# A nanobody against an anti-sigma factor antagonist

The surface this nanobody covers is an arginine-rich strand near the target's N-terminus, together with a neighbouring loop and the start of a helix. The target is an anti-sigma factor antagonist from Actinophytocola, possibly one domain of the full protein. Every structure and binding outcome here is a computed prediction, and none comes from an experiment.

Target sequence: MLRIRRRTVTGGVAIVSVAGEIDLVTADTFRDSLSPHLSDPTTTLLVCDLSQVEFLGCIGLSILVDARSALTARGARLSVVANNPAVLRPVTVTGLRDVLRLSPDLPAALDQSTVD

Starting nanobody: EVQLVESGGGLVQPGGSLRLSCAASGVTLILLGVGWFRQAPGKGREFVATHKISGSGGRTNYADSVKGRFTISRDNAGNSVYLQMNSLRAEDTAVYYCLFRYRDRNDPDVIEQYWGQGTQVTVSS

The predicted pose of the binder on its target:
Amino acid sequence: MLRIRRRTVTGGVAIVSVAGEIDLVTADTFRDSLSPHLSDPTTTLLVCDLSQVEFLGCIGLSILVDARSALTARGARLSVVANNPAVLRPVTVTGLRDVLRLSPDLPAALDQSTVD
Amino acid sequence: EVQLVESGGGLVQPGGSLRLSCAASGVTLILLGVGWFRQAPGKGREFVATHKISGSGGRTNYADSVKGRFTISRDNAGNSVYLQMNSLRAEDTAVYYCLFRYRDRNDPDVIEQYWGQGTQVTVSS
Repeated sequence: MLRIRRRTVTGGVAIVSVAGEIDLVTADTFRDSLSPHLSDPTTTLLVCDLSQVEFLGCIGLSILVDARSALTARGARLSVVANNPAVLRPVTVTGLRDVLRLSPDLPAALDQSTVD
Repeated sequence: EVQLVESGGGLVQPGGSLRLSCAASGVTLILLGVGWFRQAPGKGREFVATHKISGSGGRTNYADSVKGRFTISRDNAGNSVYLQMNSLRAEDTAVYYCLFRYRDRNDPDVIEQYWGQGTQVTVSS
């Protein structure tokens, strides 16, 4: 199963919350959930909340990297909420910790403060 | 909740054909896409075919291993989806699952992708 909720908050912030599995079977649904925010010039921060993700495959990592690239090309940012092994392990083993802006929870991803 | 029922599986000889059906019941959906995946014993899930619904048309995609042999289709009047499988091979043996991608009319901010219980396809001499 895959469940995705999309939400826009004031200040150009979009939040995409994902539960379930991100793999080849679900990748198109995940990609399509991000695309409106990647092309929306009013979006200055996209937050991908992956805290309920049970599996993150290589295709999911590629989608996140592509989303980051599209956003940074126009001066926007991507933040990823990751606090579970199903997300943290594949990000770590692929060396993407330095590429993706990881936060331990949604408040941290939305906050510019350095204290969690 | 959404109930998906796959049918049409069975035993068939190599080179044979089967037509799988999937019906959704119990809900009114804003359907965004339909598809099929399969799983052989001891293996991971394998994408077979998807069709994204866009206006009166859409986009269809097939796994390379089935392209030219399998055809996804759906009934415009209902929530039924089909997989026509031709020129079947032993490696097509698996449980086949239909999947629906939809937006619930009661929670429009949520998109779900859900699949049924599966139907067994066995290709053997």

Residues are numbered sequentially along each chain, without an antibody numbering scheme. In the starting model, CDR3 runs along the target's strand, making backbone hydrogen bonds to Leu2, Ile4 and Arg6. The nanobody's framework residues Phe37 and Arg45 rest against target Val25, while its Lys52 and Arg101 form salt bridges with target Asp32.

All substitutions are in the nanobody, in CDR3 unless stated. Each trial modifies the current lead, the best design so far, and is compared with it.

## CDR3 along the target's strand

Q: In trial 1, do D109F and Q113M compromise predicted binding?

A: Yes, severely. In the starting design, Asp109 makes a backbone hydrogen bond to target Arg6. Gln113 pairs with the backbone of target Leu2, touches Thr26, and hydrogen-bonds to Thr29 and the Val25 backbone. Both replacements remove polar groups, but the variant cannot be placed reliably, so neither can be singled out.

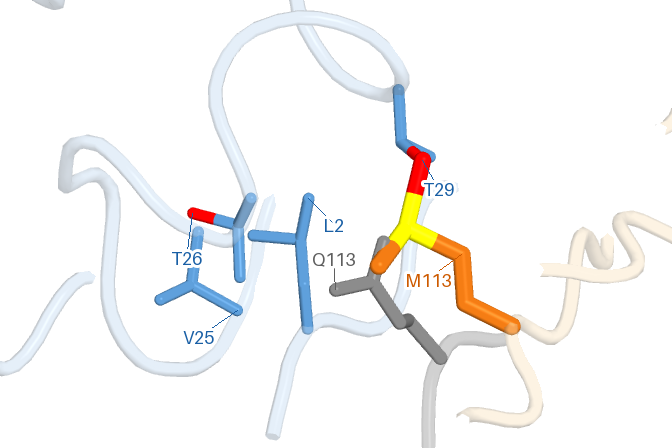
Q113M beside target Leu2, Val25, Thr26 and Thr29, with the old side chain gray, the new one orange and the target's residues blue. Dashes in these pictures mark polar contacts in a single prediction; the text follows the consensus of the predictions, so the two can differ.

Q: Would trial 2, R101N with D109Y, be preferred over the current lead for engaging the target?

A: No, the lead is predicted to bind far better. Asparagine lacks the charge Arg101 offers target Asp32 and has less reach toward Thr29. Tyrosine removes an acid beside target Arg6. Either could matter, and no dependable pose emerges to distinguish them.

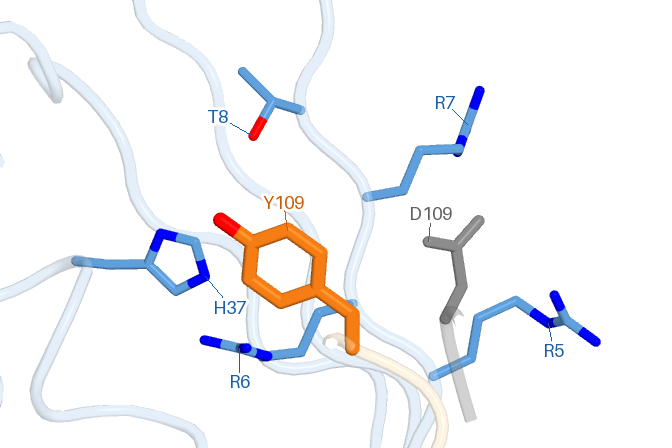
D109Y, laid onto the earlier design's pose, near target Arg5, Arg6, Arg7, Thr8 and His37.

Q: How does trial 3, E112P with Q113L, look for binding?

A: Very poor: predicted binding deteriorates sharply, leaving no trustworthy pose. Proline gives up Glu112's salt bridge with target Arg3 and may distort the paired backbone. Leucine cannot supply Gln113's side-chain hydrogen bonds.

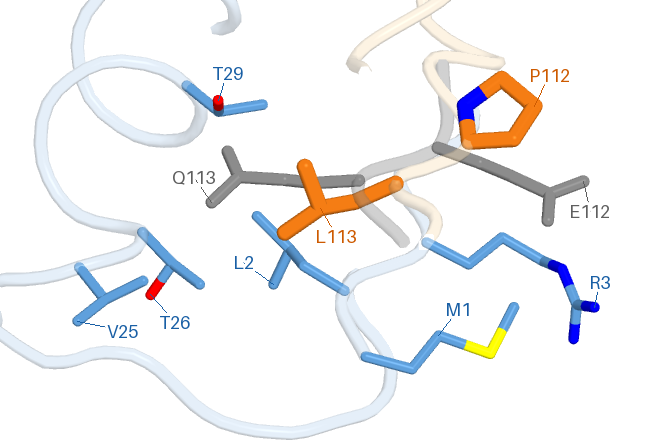
Q113L and E112P, laid onto the earlier design's pose, near target Leu2, Arg3, Thr26 and Thr29.

Q: Is trial 4, R101F with V110A, a predicted gain, a loss or neutral?

A: A large loss, with the binding position unresolved. Phenylalanine can offer neither Arg101's hydrogen bond to target Thr29 nor its charge. Alanine shortens Val110, which lies against target Arg3 and Arg5, and probably covers less of their long side chains.

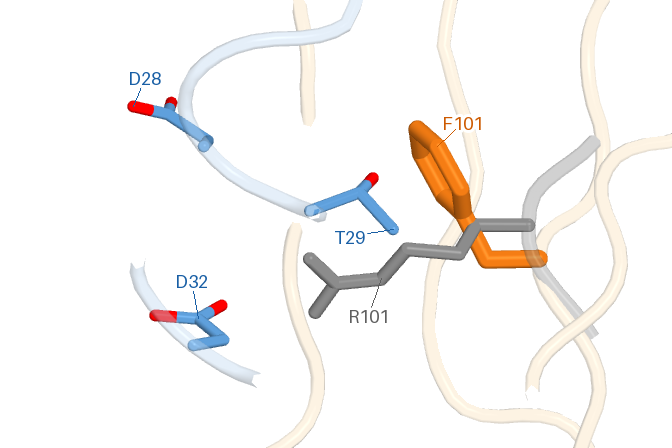
R101F beside target Asp28, Thr29 and Asp32.

## Between the target's strand and helix

Q: With I111V and Q113Y in trial 5, does predicted binding drop?

A: Yes, steeply, and no convincing complex forms in the model. Ile111 pairs with target Ile4 through its backbone, which valine could also do. Tyrosine may be too bulky for Gln113's place among target Leu2, Thr26 and Thr29, though this pair does not isolate it.

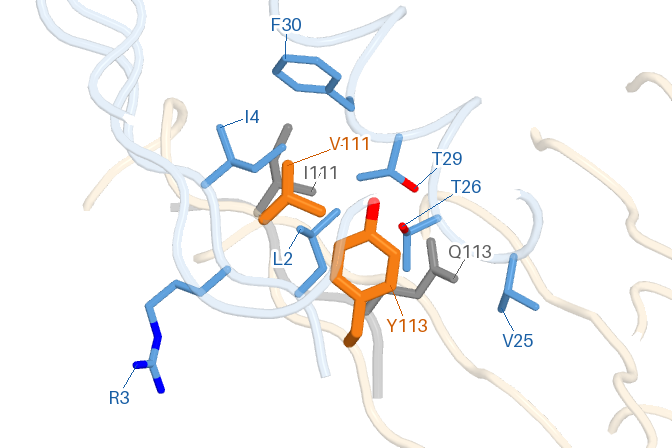
Q113Y and I111V, laid onto the earlier design's pose, near target Leu2, Ile4, Thr26, Thr29 and Phe30.

Q: How do E112S and Q113F rate as modifications in trial 6?

A: Very harmful, by prediction, and the pose is again uncertain. Serine has neither Glu112's charge nor its length for lying along target Arg3. Phenylalanine puts another rigid ring at 113, consistent with crowding near the target's helix.

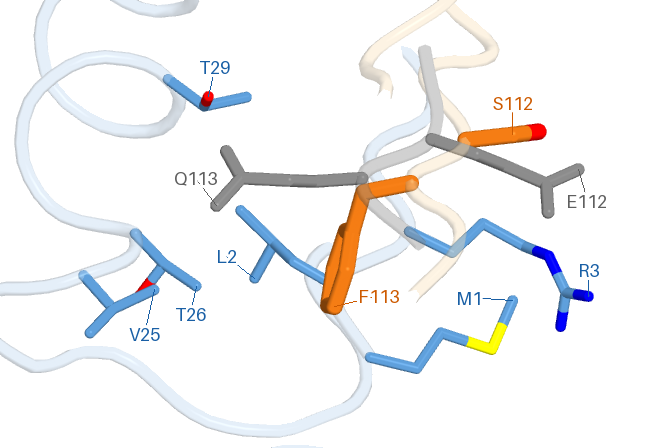
Q113F and E112S, laid onto the earlier design's pose, near target Leu2, Arg3, Thr26 and Thr29.

Q: In trial 7, do R101K and Q113M compromise predicted binding?

A: No, they strengthen it, and this variant becomes the current lead. Lys101 keeps the hydrogen bond and packing with target Thr29. Met113 keeps the backbone bond to target Leu2 and trades glutamine's side-chain hydrogen bonds for packing against Leu2, Thr26 and Thr29. A flexible, nonpolar chain plausibly suits this patch of leucine and threonine methyl groups.

Elsewhere, the nanobody's Asp109 gains a salt bridge with target Arg6, and its Trp115 meets target Glu21. Positions 52 and 101 lose their bridges to target Asp32, which therefore appear dispensable. Q113M also occurs in trial 1, so its partner substitution matters, and the credit here belongs to the pair.

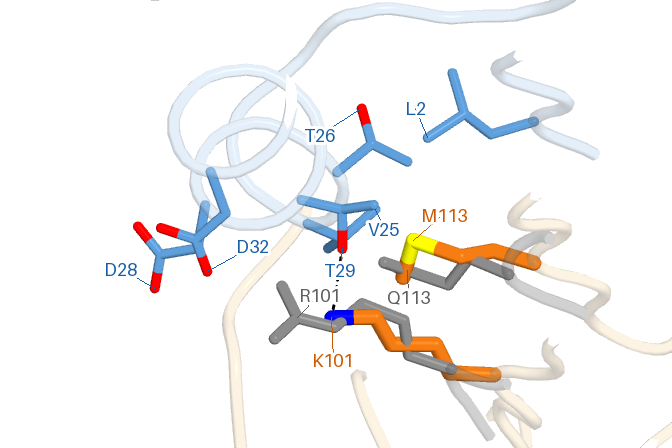
Q113M and R101K beside target Leu2, Val25, Thr26, Thr29 and Asp32.

Q: Would trial 8, D107T with I111K, be preferred over the current lead?

A: No, the lead is expected to bind far better, and the variant has no reliable placement. Threonine removes Asp107's salt bridge with target Arg5. Lysine adds positive charge where Ile111 pairs with target Ile4. Both make CDR3 less negative, which probably suits an arginine-rich strand poorly.

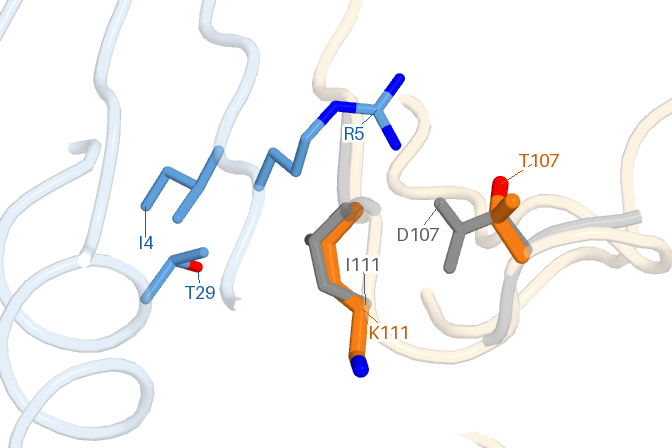
I111K and D107T, laid onto the earlier design's pose, near target Ile4, Arg5 and Thr29.

Q: How does trial 9, G33S in CDR1 with M113Y, look for binding?

A: Poor: predicted binding falls a long way, without a settled pose. Gly33 has no consistent contact with the target, though serine could affect the nanobody's own shape. Tyrosine replaces the pliable methionine against target Leu2, Thr26 and Thr29, making ring bulk a recurring suspect.

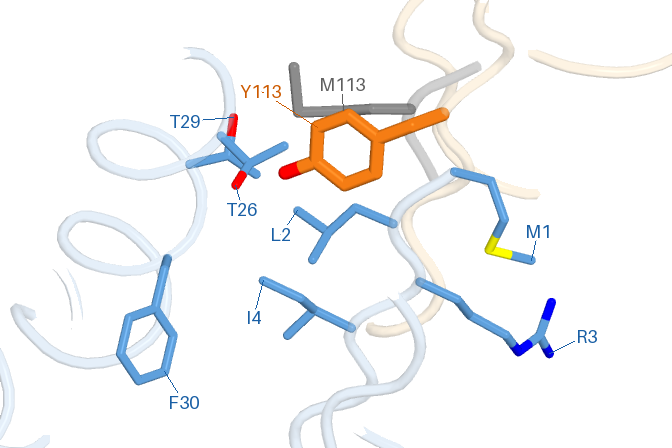
M113Y, laid onto the earlier design's pose, near target Leu2, Ile4, Thr26, Thr29 and Phe30.

## The target's Arg3, Arg5 and Arg6

Q: Is trial 10, D109E with E112Y, a predicted gain, a loss or neutral?

A: A gain, and it becomes the current lead, carrying Lys101 and Met113 forward. Glu109 preserves aspartate's backbone bond, packing and salt bridge with target Arg6. Tyr112 gives up the salt bridge to target Arg3 but still packs against it, and framework Phe47 now reaches target Val25.

An aromatic face can lie favorably along arginine, and glutamate's extra length may ease its approach to Arg6. These are inferences, and the substitutions are not tested separately.

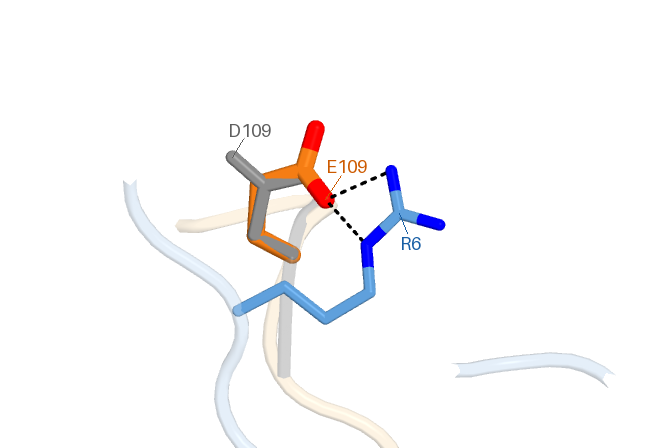
D109E beside target Arg6.

Q: With V110D and M113F in trial 11, does predicted binding drop?

A: Yes, heavily, and the model finds no secure arrangement. Val110 packs against target Arg5. Aspartate offers a complementary charge there but less nonpolar surface, and it is less suited to strands. Phenylalanine again puts a ring where Met113 fits against the target's helix.

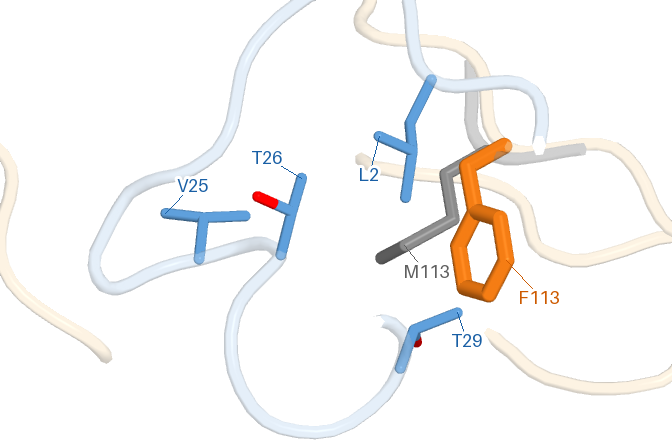
M113F, laid onto the earlier design's pose, near target Leu2, Val25, Thr26 and Thr29.

Q: How do V110F and Y112F rate in trial 12?

A: Very harmful, according to the prediction. Phe110 still packs on target Arg5 and Phe112 on Arg3, while framework Phe47 loses touch with target Val25. Extra bulk at 110 or the missing hydroxyl at 112 may matter, but the contacts do not explain so large a decline.

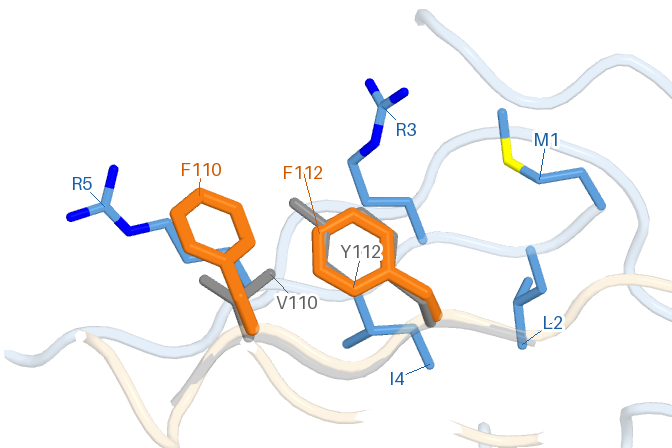
V110F and Y112F beside target Met1, Leu2, Arg3, Ile4 and Arg5.

Q: In trial 13, do K101R and E109P compromise predicted binding?

A: Yes, severely, and no credible pose remains. Arginine at 101 contacts target Thr29 in the starting design, much as lysine does now, so proline is the likelier cause. It removes Glu109's charge and backbone NH and restricts the chain just where it pairs with target Arg6.

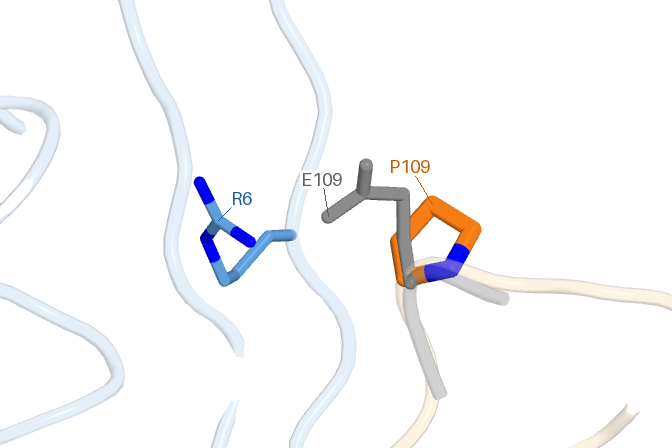
E109P beside target Arg6.

Q: Would trial 14, E109H with Y112N, be preferred over the current lead?

A: No, the lead is predicted to bind better. His109 retains the backbone bond to target Arg6 but loses the salt bridge and packing. Asn112 hydrogen-bonds to target Arg3 in place of tyrosine's packing. The nanobody's Asp104 gains a salt bridge with that arginine, while its Phe47 leaves target Val25. The new polar contacts apparently do not repay the losses.

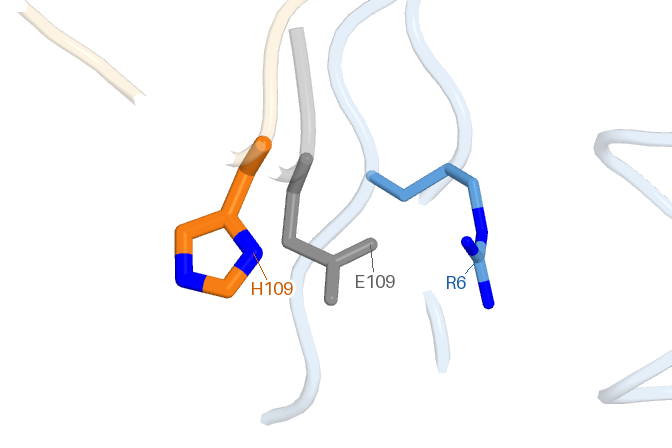
E109H beside target Arg6.

## Around the target's Ile4 and Thr29

Q: How does trial 15, V110F with I111D, look for binding?

A: Very poor in the prediction, despite several new contacts. Phe110 touches target Arg3 as well as Arg5. Asp111 keeps the backbone bond to target Ile4 and adds a salt bridge with Arg6. The nanobody's Lys52 regains target Asp32, and its Pro108 makes a backbone hydrogen bond to target Arg6.

Against that, Asp107's bridge to target Arg5, Lys101's hydrogen bond to target Thr29 and Phe47's packing on target Val25 disappear. The nanobody's Arg103 also comes near the like-charged target Arg6. The loop seems to rearrange at a net cost.

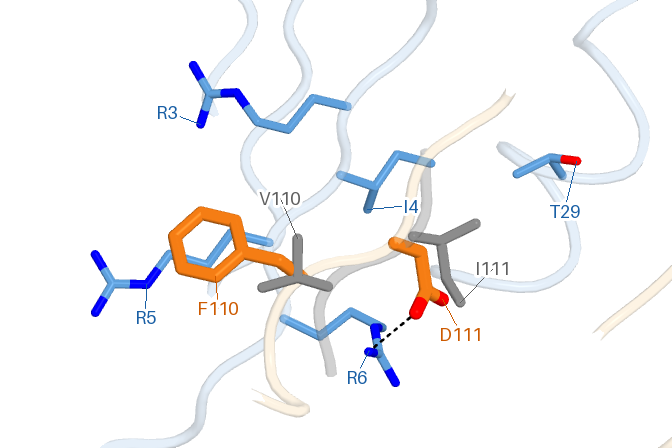
I111D and V110F beside target Arg3, Ile4, Arg5, Arg6 and Thr29.

Q: Is trial 16, V110G with I111L, a predicted gain, a loss or neutral?

A: A large loss. Leu111 keeps the backbone bond to target Ile4 and adds packing on Thr29, but Gly110 only grazes target Ile4 and Arg5. Neighbouring Glu109 loses its backbone bond and salt bridge to target Arg6. Replacing strand-favoring, beta-branched residues, especially with glycine, may let this end of the pairing fray.

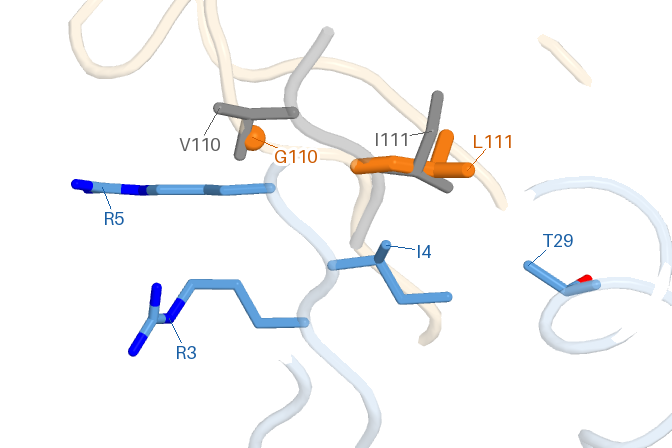
I111L and V110G beside target Arg3, Ile4, Arg5 and Thr29.

Q: With D107S and M113Q in trial 17, does predicted binding drop?

A: Yes, greatly, leaving the pose undetermined. Serine cannot keep Asp107's salt bridge to target Arg5, and glutamine makes the contact with target Leu2, Thr26 and Thr29 more polar. The starting design docks with glutamine at 113, which casts suspicion on the lost acid without isolating it.

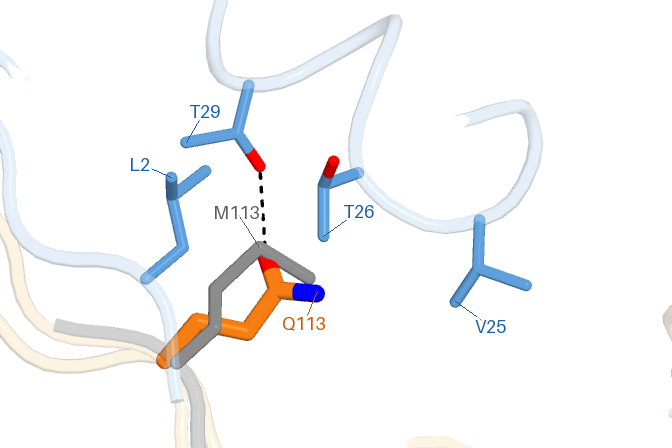
M113Q beside target Leu2, Val25, Thr26 and Thr29.

Q: How do I111Y and M113Y rate in trial 18?

A: Strongly harmful, by prediction, with no reliable complex. Ile111 and Met113 anchor the backbone to target Ile4 and Leu2. Side chains two apart on a strand point the same way, so these rings probably crowd the same stretch near target Thr29.

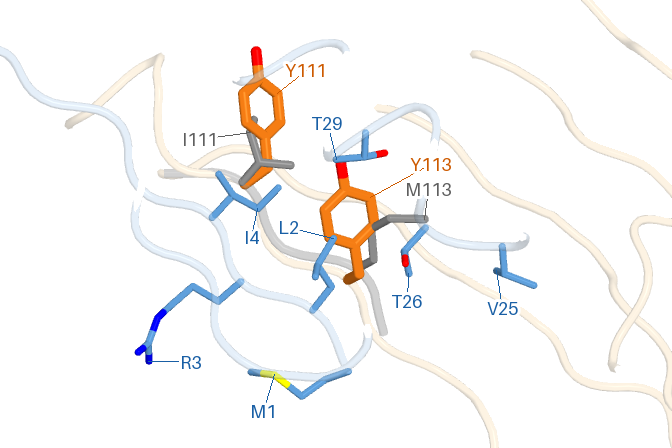
M113Y and I111Y, laid onto the earlier design's pose, near target Leu2, Ile4, Thr26 and Thr29.

## The whole interface

The best design comes from trial 10 and carries R101K, D109E, E112Y and Q113M. It is predicted to bind far better than the starting nanobody, with moderate confidence in the modelled interface.

Final nanobody: EVQLVESGGGLVQPGGSLRLSCAASGVTLILLGVGWFRQAPGKGREFVATHKISGSGGRTNYADSVKGRFTISRDNAGNSVYLQMNSLRAEDTAVYYCLFKYRDRNDPEVIYMYWGQGTQVTVSS

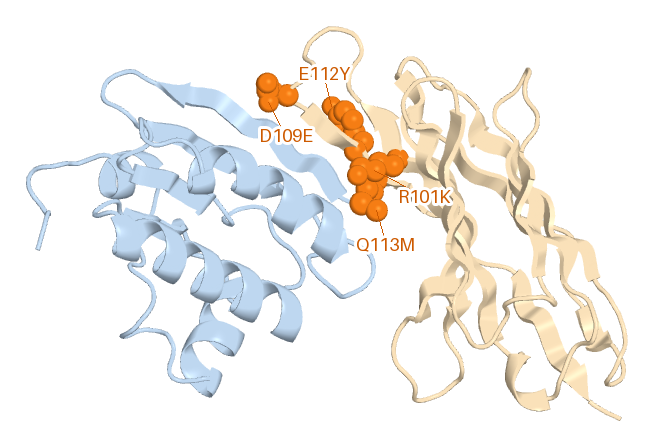
The final complex, with the target pale blue, the nanobody pale orange and the side chains that differ from the start as orange spheres.

The predictions favor a CDR3 whose positions 109, 111 and 113 pair backbone to backbone with target Arg6, Ile4 and Leu2. Along that strand, they favor acids at 107 and 109 for target Arg5 and Arg6, beta-branched Val110 and Ile111, and tyrosine at 112 against target Arg3. Toward the helix, they favor flexible Met113 against target Thr26 and Thr29, together with Lys101 hydrogen-bonding to Thr29.

Supporting contacts come from the nanobody's Phe37, Arg45, Phe47 and Leu99 around target Val25, its Arg45 pairing with target Glu21 and Asp23, and its Tyr114 and Trp115 against target Met1. None of these positions is varied.

The predictions weigh against rings at 113, proline or glycine within the paired strand, bulk at 110, charge at 111, and loss of the acid at 107 or 109. Since every trial changes two residues, these preferences are inferred from combinations. Extra salt bridges alone do not ensure better predicted binding, and this target appears to want intact strand pairing with side chains that fit closely around it.